A binder for this site has to satisfy two kinds of chemistry at close quarters. The target, a Symbiobacterium protein containing a LexA repressor DNA-binding domain, presents flexible, positively charged arginines and a small polar loop beside a helical face of alanine, threonine and histidine. The polar groups need partners to replace the water they give up, while the short side chains offer only a shallow surface to cover.

Target sequence: MTTSYADEALIDSLQRTNARLQEENRLLRQMLNLTPAQRRVYQAIAELEQELGYAPTLRQVADRAGLRSTATVHAHLQRLLQAGVIRRASRTVGYTTRGQAS

Starting binder, a 78-residue minibinder: SQEERDRRLKEALRRKARYLKKVVEAEIASGEADEEKLEALEELLAFIEDYLDDIDDYNASDAAFFFQEILDFLARVL

Predicted starting complex, target first:
Amino acid sequence: MTTSYADEALIDSLQRTNARLQEENRLLRQMLNLTPAQRRVYQAIAELEQELGYAPTLRQVADRAGLRSTATVHAHLQRLLQAGVIRRASRTVGYTTRGQAS
Amino acid sequence: SQEERDRRLKEALRRKARYLKKVVEAEIASGEADEEKLEALEELLAFIEDYLDDIDDYNASDAAFFFQEILDFLARVL
Repeated sequence: MTTSYADEALIDSLQRTNARLQEENRLLRQMLNLTPAQRRVYQAIAELEQELGYAPTLRQVADRAGLRSTATVHAHLQRLLQAGVIRRASRTVGYTTRGQAS
Repeated sequence: SQEERDRRLKEALRRKARYLKKVVEAEIASGEADEEKLEALEELLAFIEDYLDDIDDYNASDAAFFFQEILDFLARVL
């Protein structure tokens, strides 16, 4: 029994699927570890981006999350980036900081 | 236990934040700050108030991180 082109394609497909599932599992675990305050900010960003169709300002996030200061939002964004639960993405995080990944 | 040490840390940070809030309120009330500094002091006060409202939700690491961010903000205002 020799490895055929079809066998190699199947192996490649399974490897890509496995990598995708591992990344999804990592993100789900990080989401479960969010504190209530981190979750409020994360949800505010996600909701506003979907409603607006573009990145919200820090003020819009603060208002949606029930926060008085945009400094609070900025600090939360740094912690969320460090936790790996937000990135510069079209649907999840429209207002990420300096474009650096944590 | 680590849980008790974390609780004690957060309690100490809460007391420090309440003290800083009173200091910032006094500086605002003094009338000595110009318009730009006053705006920064009001933003700092709001930052401290958010912290005090939410600190029970923070784990110890976040409580320390956010308090340091408040101190850094204060240093820039002064």

All structures and outcomes here are predictions, with no affinity measurement behind them.

The binder's second helix runs an acidic edge past the target's R40 and its L67–S69 loop. Its third helix lays phenylalanines against the target helix that carries A71, A75 and R79. Each candidate is made from the reference, the best design so far, and compared with it.

The first candidate combines E43A and D50L, and the predicted effect is strongly negative. In the reference, binder E43 hydrogen-bonds to target S69 and T70. Binder D50 forms a salt bridge with R68 and hydrogen-bonds to T72 and the backbone of R68 and S69. Alanine and leucine can supply none of these bonds, and no reliable complex emerges, though the blame cannot be divided between them.

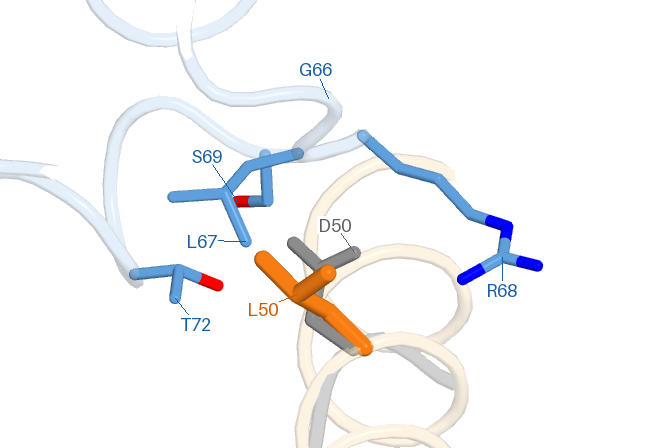
D50L overlaid on the earlier pose near target L67, R68, S69 and T72, with the old side chain gray, the new one orange and target residues blue. Each close-up shows one of several predicted models, with close polar atoms joined by dashes; the discussion ignores those that don't recur across predictions.

D53S, also on the second helix, is predicted to be severely damaging. The aspartate forms a salt bridge with target R68, whereas serine is shorter and uncharged. The model no longer places the binder with confidence, which suggests that this charge pair matters even with other acids nearby.

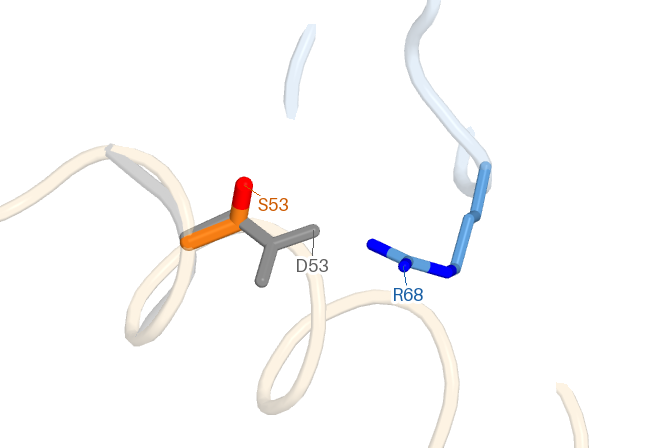
D53S and target R68, with the variant superposed on the earlier pose.

With S61D, on the third helix, the binder is more likely to bind, by the model. The serine hydrogen-bonds to target R79, yet the aspartate hardly reaches that arginine, so the contacts do not explain the gain. Extra negative charge near a basic surface may help at longer range. S61D is carried forward in the new reference.

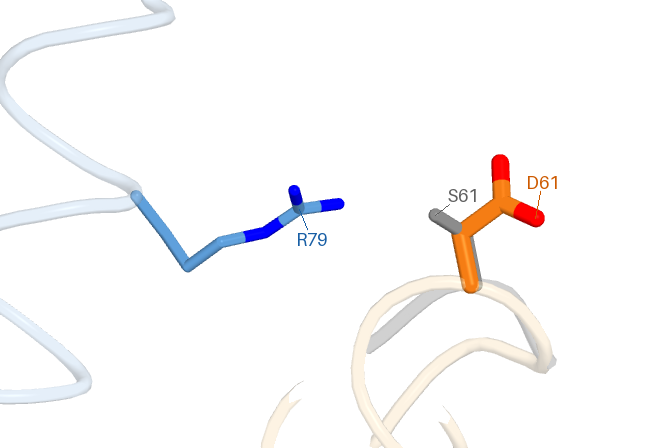
S61D beside target R79.

For E49L, the predicted effect is sharply negative. Binder E49, on the second helix, both lies against target R68 and forms a salt bridge with it. Leucine keeps a hydrocarbon surface but drops the charge. Since the resulting pose is uncertain, we cannot tell whether the missing salt bridge is the cause.

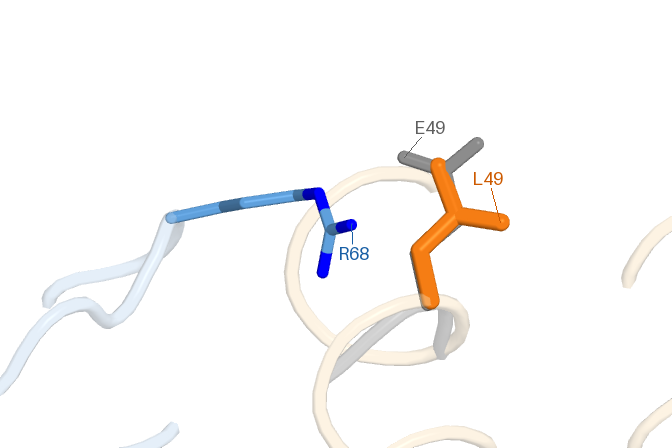
E49L and target R68, overlaid on the earlier pose.

F47D leaves the design far less likely to bind, by the model. The phenylalanine extends from the second helix to cover target A71 and T72. Aspartate removes that broad ring and brings a charge toward a patch with no countercharge, a plausible reason why no dependable binding mode is found.

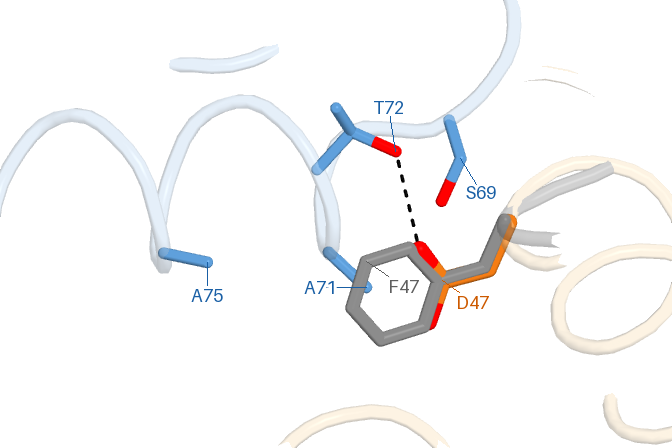
F47D with target S69, A71, T72 and A75.

E49A is predicted to be highly damaging. A lone methyl group offers target R68 neither the glutamate's charge nor much of its packing surface, and the model cannot settle on a complex. Because both features go together, their contributions remain unresolved.

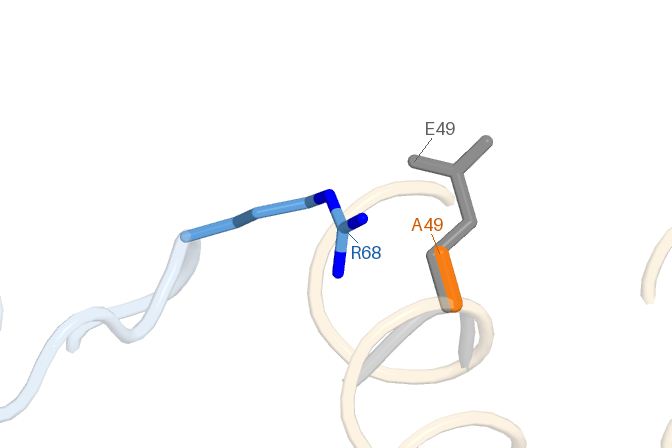
E49A beside target R68, shown on the earlier pose.

The next candidate pairs N59Q with F65H, and the predicted effect is negative. Binder residue 59, in the loop between the second and third helices, only grazes target T35 before the change, and N33 and T35 afterward. F65 spans target A75, Q78 and R79, but the smaller, more polar histidine keeps only R79. Binder F66 picks up contact with R79, and E69 with A75. Reduced coverage at 65 is the likelier cause, although neither mutation is tested alone.

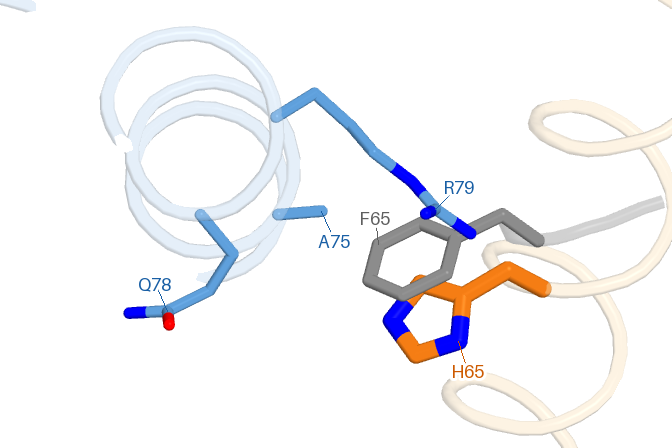
F65H against target A75, Q78 and R79.

E43A on its own makes binding much less likely, by the model. The glutamate rests on target S69 and hydrogen-bonds to S69 and T70, including the T70 backbone. With alanine there is no trustworthy pose. A carboxylate suits the exposed donors where this loop enters a helix, and removing it is enough to unsettle the prediction even with D50 intact.

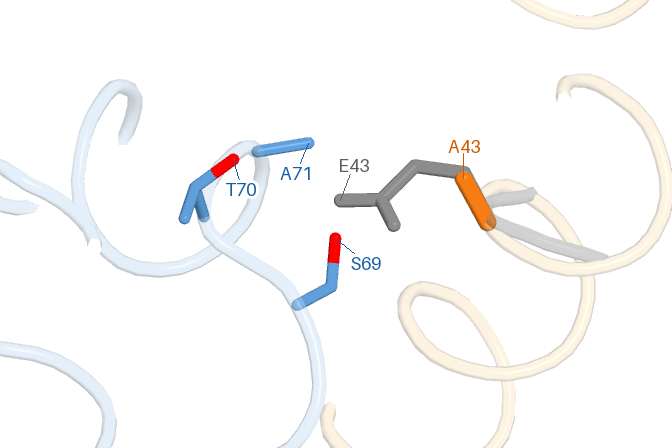
E43A on the earlier pose, with target S69, T70 and A71.

Together, E49D and F66W are predicted to be very damaging. Aspartate keeps the charge that faces target R68 but shortens its reach, while tryptophan enlarges a third-helix ring that sits on target A75 and H76. Altered geometry at 49 or crowding at 66 could be responsible, and the pose is too uncertain to say which.

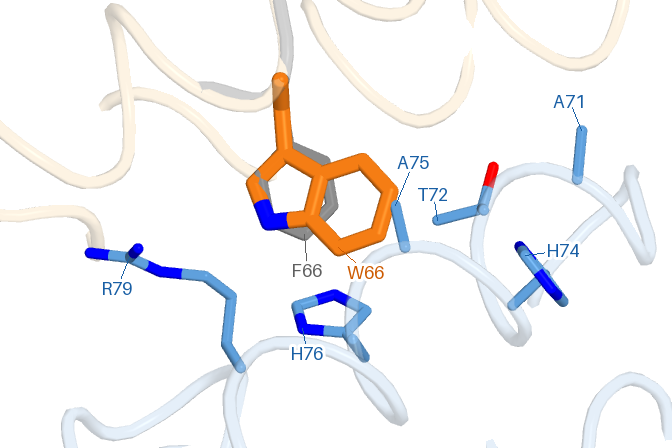
F66W superposed on the earlier pose, near target T72, A75, H76 and R79.

F66I is predicted to be advantageous. Isoleucine keeps the phenylalanine's contact with target A75 and gives up the one with H76. The benefit is not evident from the contacts, but a compact hydrophobic side chain may let the helices fit together more comfortably. The reference now carries S61D and F66I.

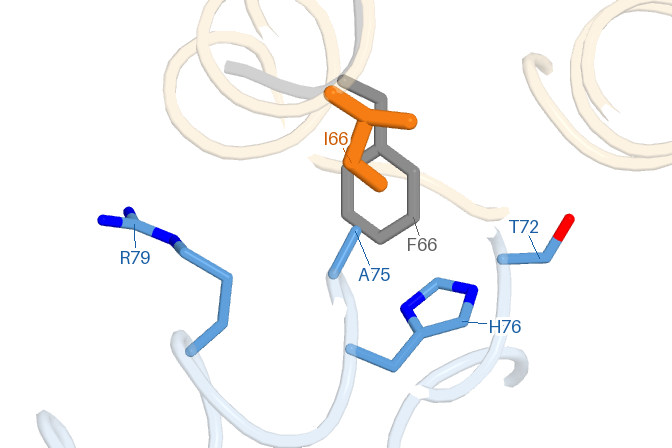
F66I with target T72, A75, H76 and R79.

When F47W and E69W are introduced together, the predicted effect is strongly negative. W47 still covers target A71 and T72, and W69, on the binder's third helix, spreads from A75 to H74 and Q78. Elsewhere, however, binder E43 loses its packing on S69 and its bond to the T70 backbone, and F65 comes off A75. The added bulk seems to displace established contacts, though either tryptophan could be at fault.

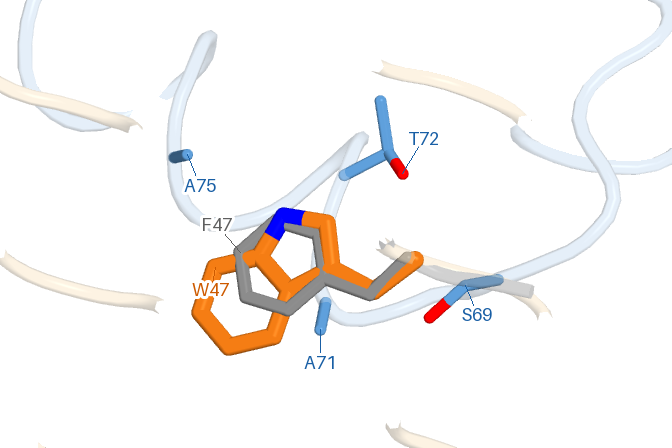
F47W near target S69, A71, T72 and A75.

E49L, tried again on the current reference, is predicted to be tolerated, with essentially no change. Leucine loses the salt bridge but stays against target R68, whose side chain offers nonpolar surface as well as charge. Position 49 therefore need not be acidic here. The same mutation fared very poorly before F66I, so its predicted effect appears to depend on the background. With no gain, E49 stays.

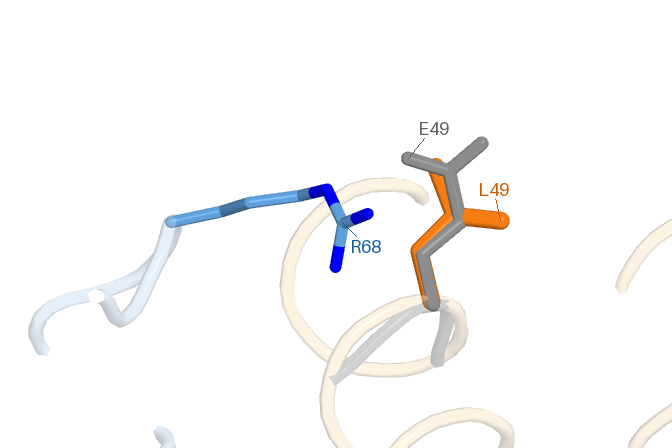
E49L beside target R68.

With F47H, the design is less likely to bind, by the model. Histidine preserves the packing on target A71 and T72 and even adds a hydrogen bond to T72. That bond may not repay the cost of partly burying a polar ring, or of losing the phenylalanine's particular fit.

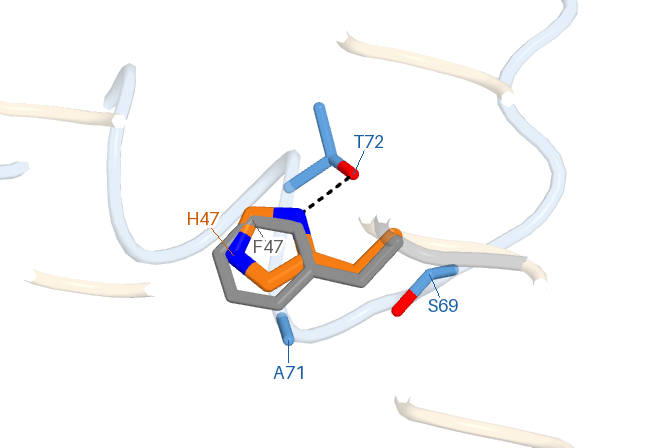
F47H with target S69, A71 and T72.

D50N is predicted to be badly damaging. Asparagine is nearly the same size as aspartate, yet it holds on only to target T72. The salt bridge with R68, the bonds to the loop backbone and the packing on L67 and R68 all disappear. Binder E49 also leaves R68, and N59 leaves T35. The loop seems to need a charged group in which both oxygens can accept hydrogen bonds.

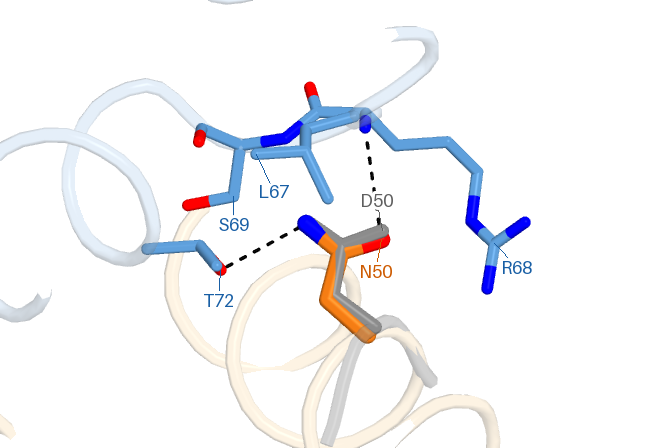
D50N among target L67, R68, S69 and T72.

For F47L, the predicted effect is steeply negative. Leucine remains hydrophobic, but it replaces the flat ring over target A71 and T72 with a shorter, branched group, and the model finds no convincing placement. Hydrophobicity alone is apparently insufficient here, and shape probably matters.

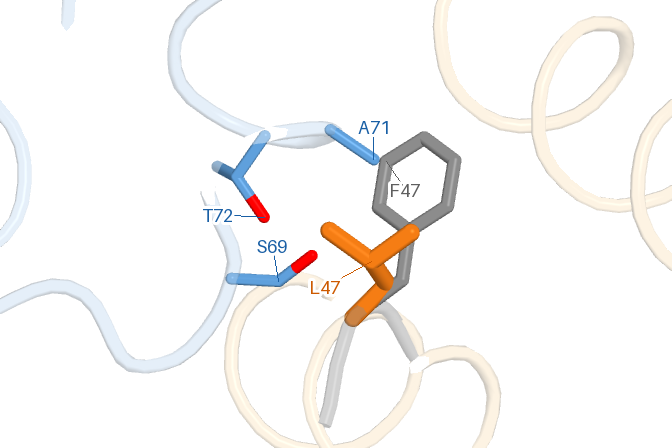
F47L laid onto the earlier pose, with target S69, A71 and T72.

F47E makes binding less likely, by the model. Glutamate keeps contact with target A71 but not T72. Binder E43 gains a backbone hydrogen bond to S69, while D57 loses its salt bridge with R40 and N59 its contact with T35, suggesting a shift across the interface. Every replacement tried at 47 trails phenylalanine, but the contacts do not explain why glutamate costs less than leucine.

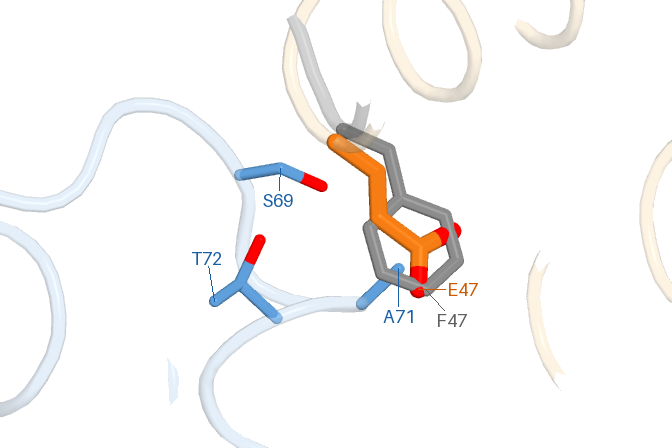
F47E near target S69, A71 and T72.

The combination of E49W and D54E is predicted to be advantageous. Tryptophan gives up the salt bridge with target R68 but lies against that arginine, a pairing that often suits a broad aromatic ring. Further along the second helix, E54 keeps the aspartate's salt bridge with target R40, and with its extra methylene it also touches L67 and hydrogen-bonds to H76. Either mutation could supply the gain, and both are kept.

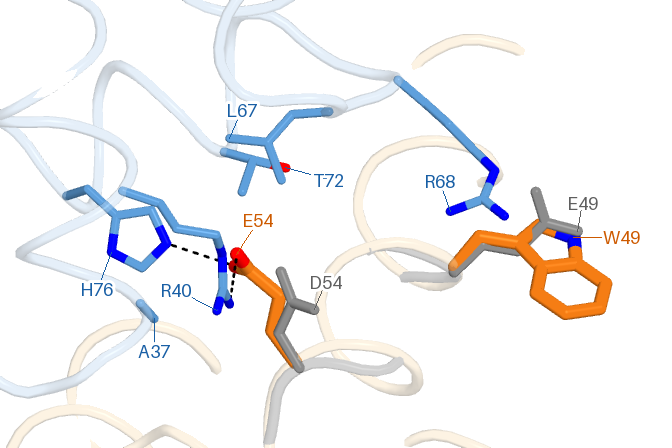
D54E and E49W with target R40, L67, R68 and H76.

That candidate is the best of the run, carrying E49W, D54E, S61D and F66I. Its interface is modelled with confidence, and it is predicted to be far more likely to bind than the starting design.

Final binder: SQEERDRRLKEALRRKARYLKKVVEAEIASGEADEEKLEALEELLAFIWDYLDEIDDYNADDAAFIFQEILDFLARVL

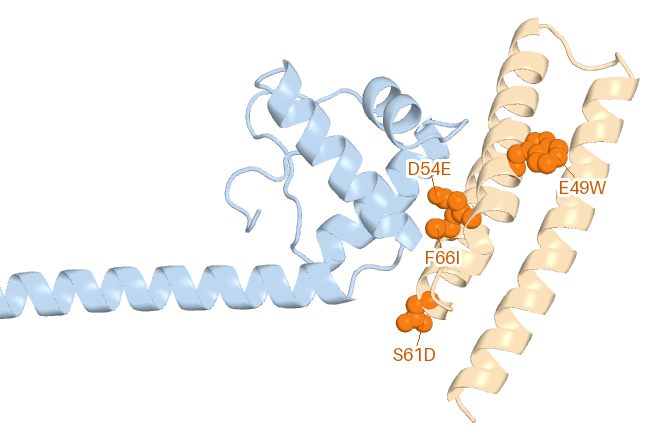
The final complex, with the target pale blue, the binder pale orange and side chains that differ from the start as orange spheres.

For this target, the predictions favor a binder that places carboxylates precisely around the R68 loop. Binder E43 serves target S69 and T70, D50 engages the loop backbone, R68 and T72, and D53 pairs with R68. Neutral replacements at these positions are the clearest thing to avoid, even one as close as asparagine for aspartate. Binder E54 and D57 meet target R40, and D62 meets R79, although their individual worth is untested. Aspartate is preferred to serine at 61 despite making little direct contact.

On the shallow helical face, the predictions favor fit over bulk: phenylalanine at binder 47 over target A71 and T72, isoleucine at 66 against A75 and, less certainly, phenylalanine at 65 across A75, Q78 and R79. Leucine and polar side chains at 47 are disfavored, and candidates with tryptophan on this face do poorly, though always alongside a second mutation. Position 49 is more permissive once I66 is present: there the predictions allow leucine against target R68, and favor tryptophan when it comes with glutamate at 54.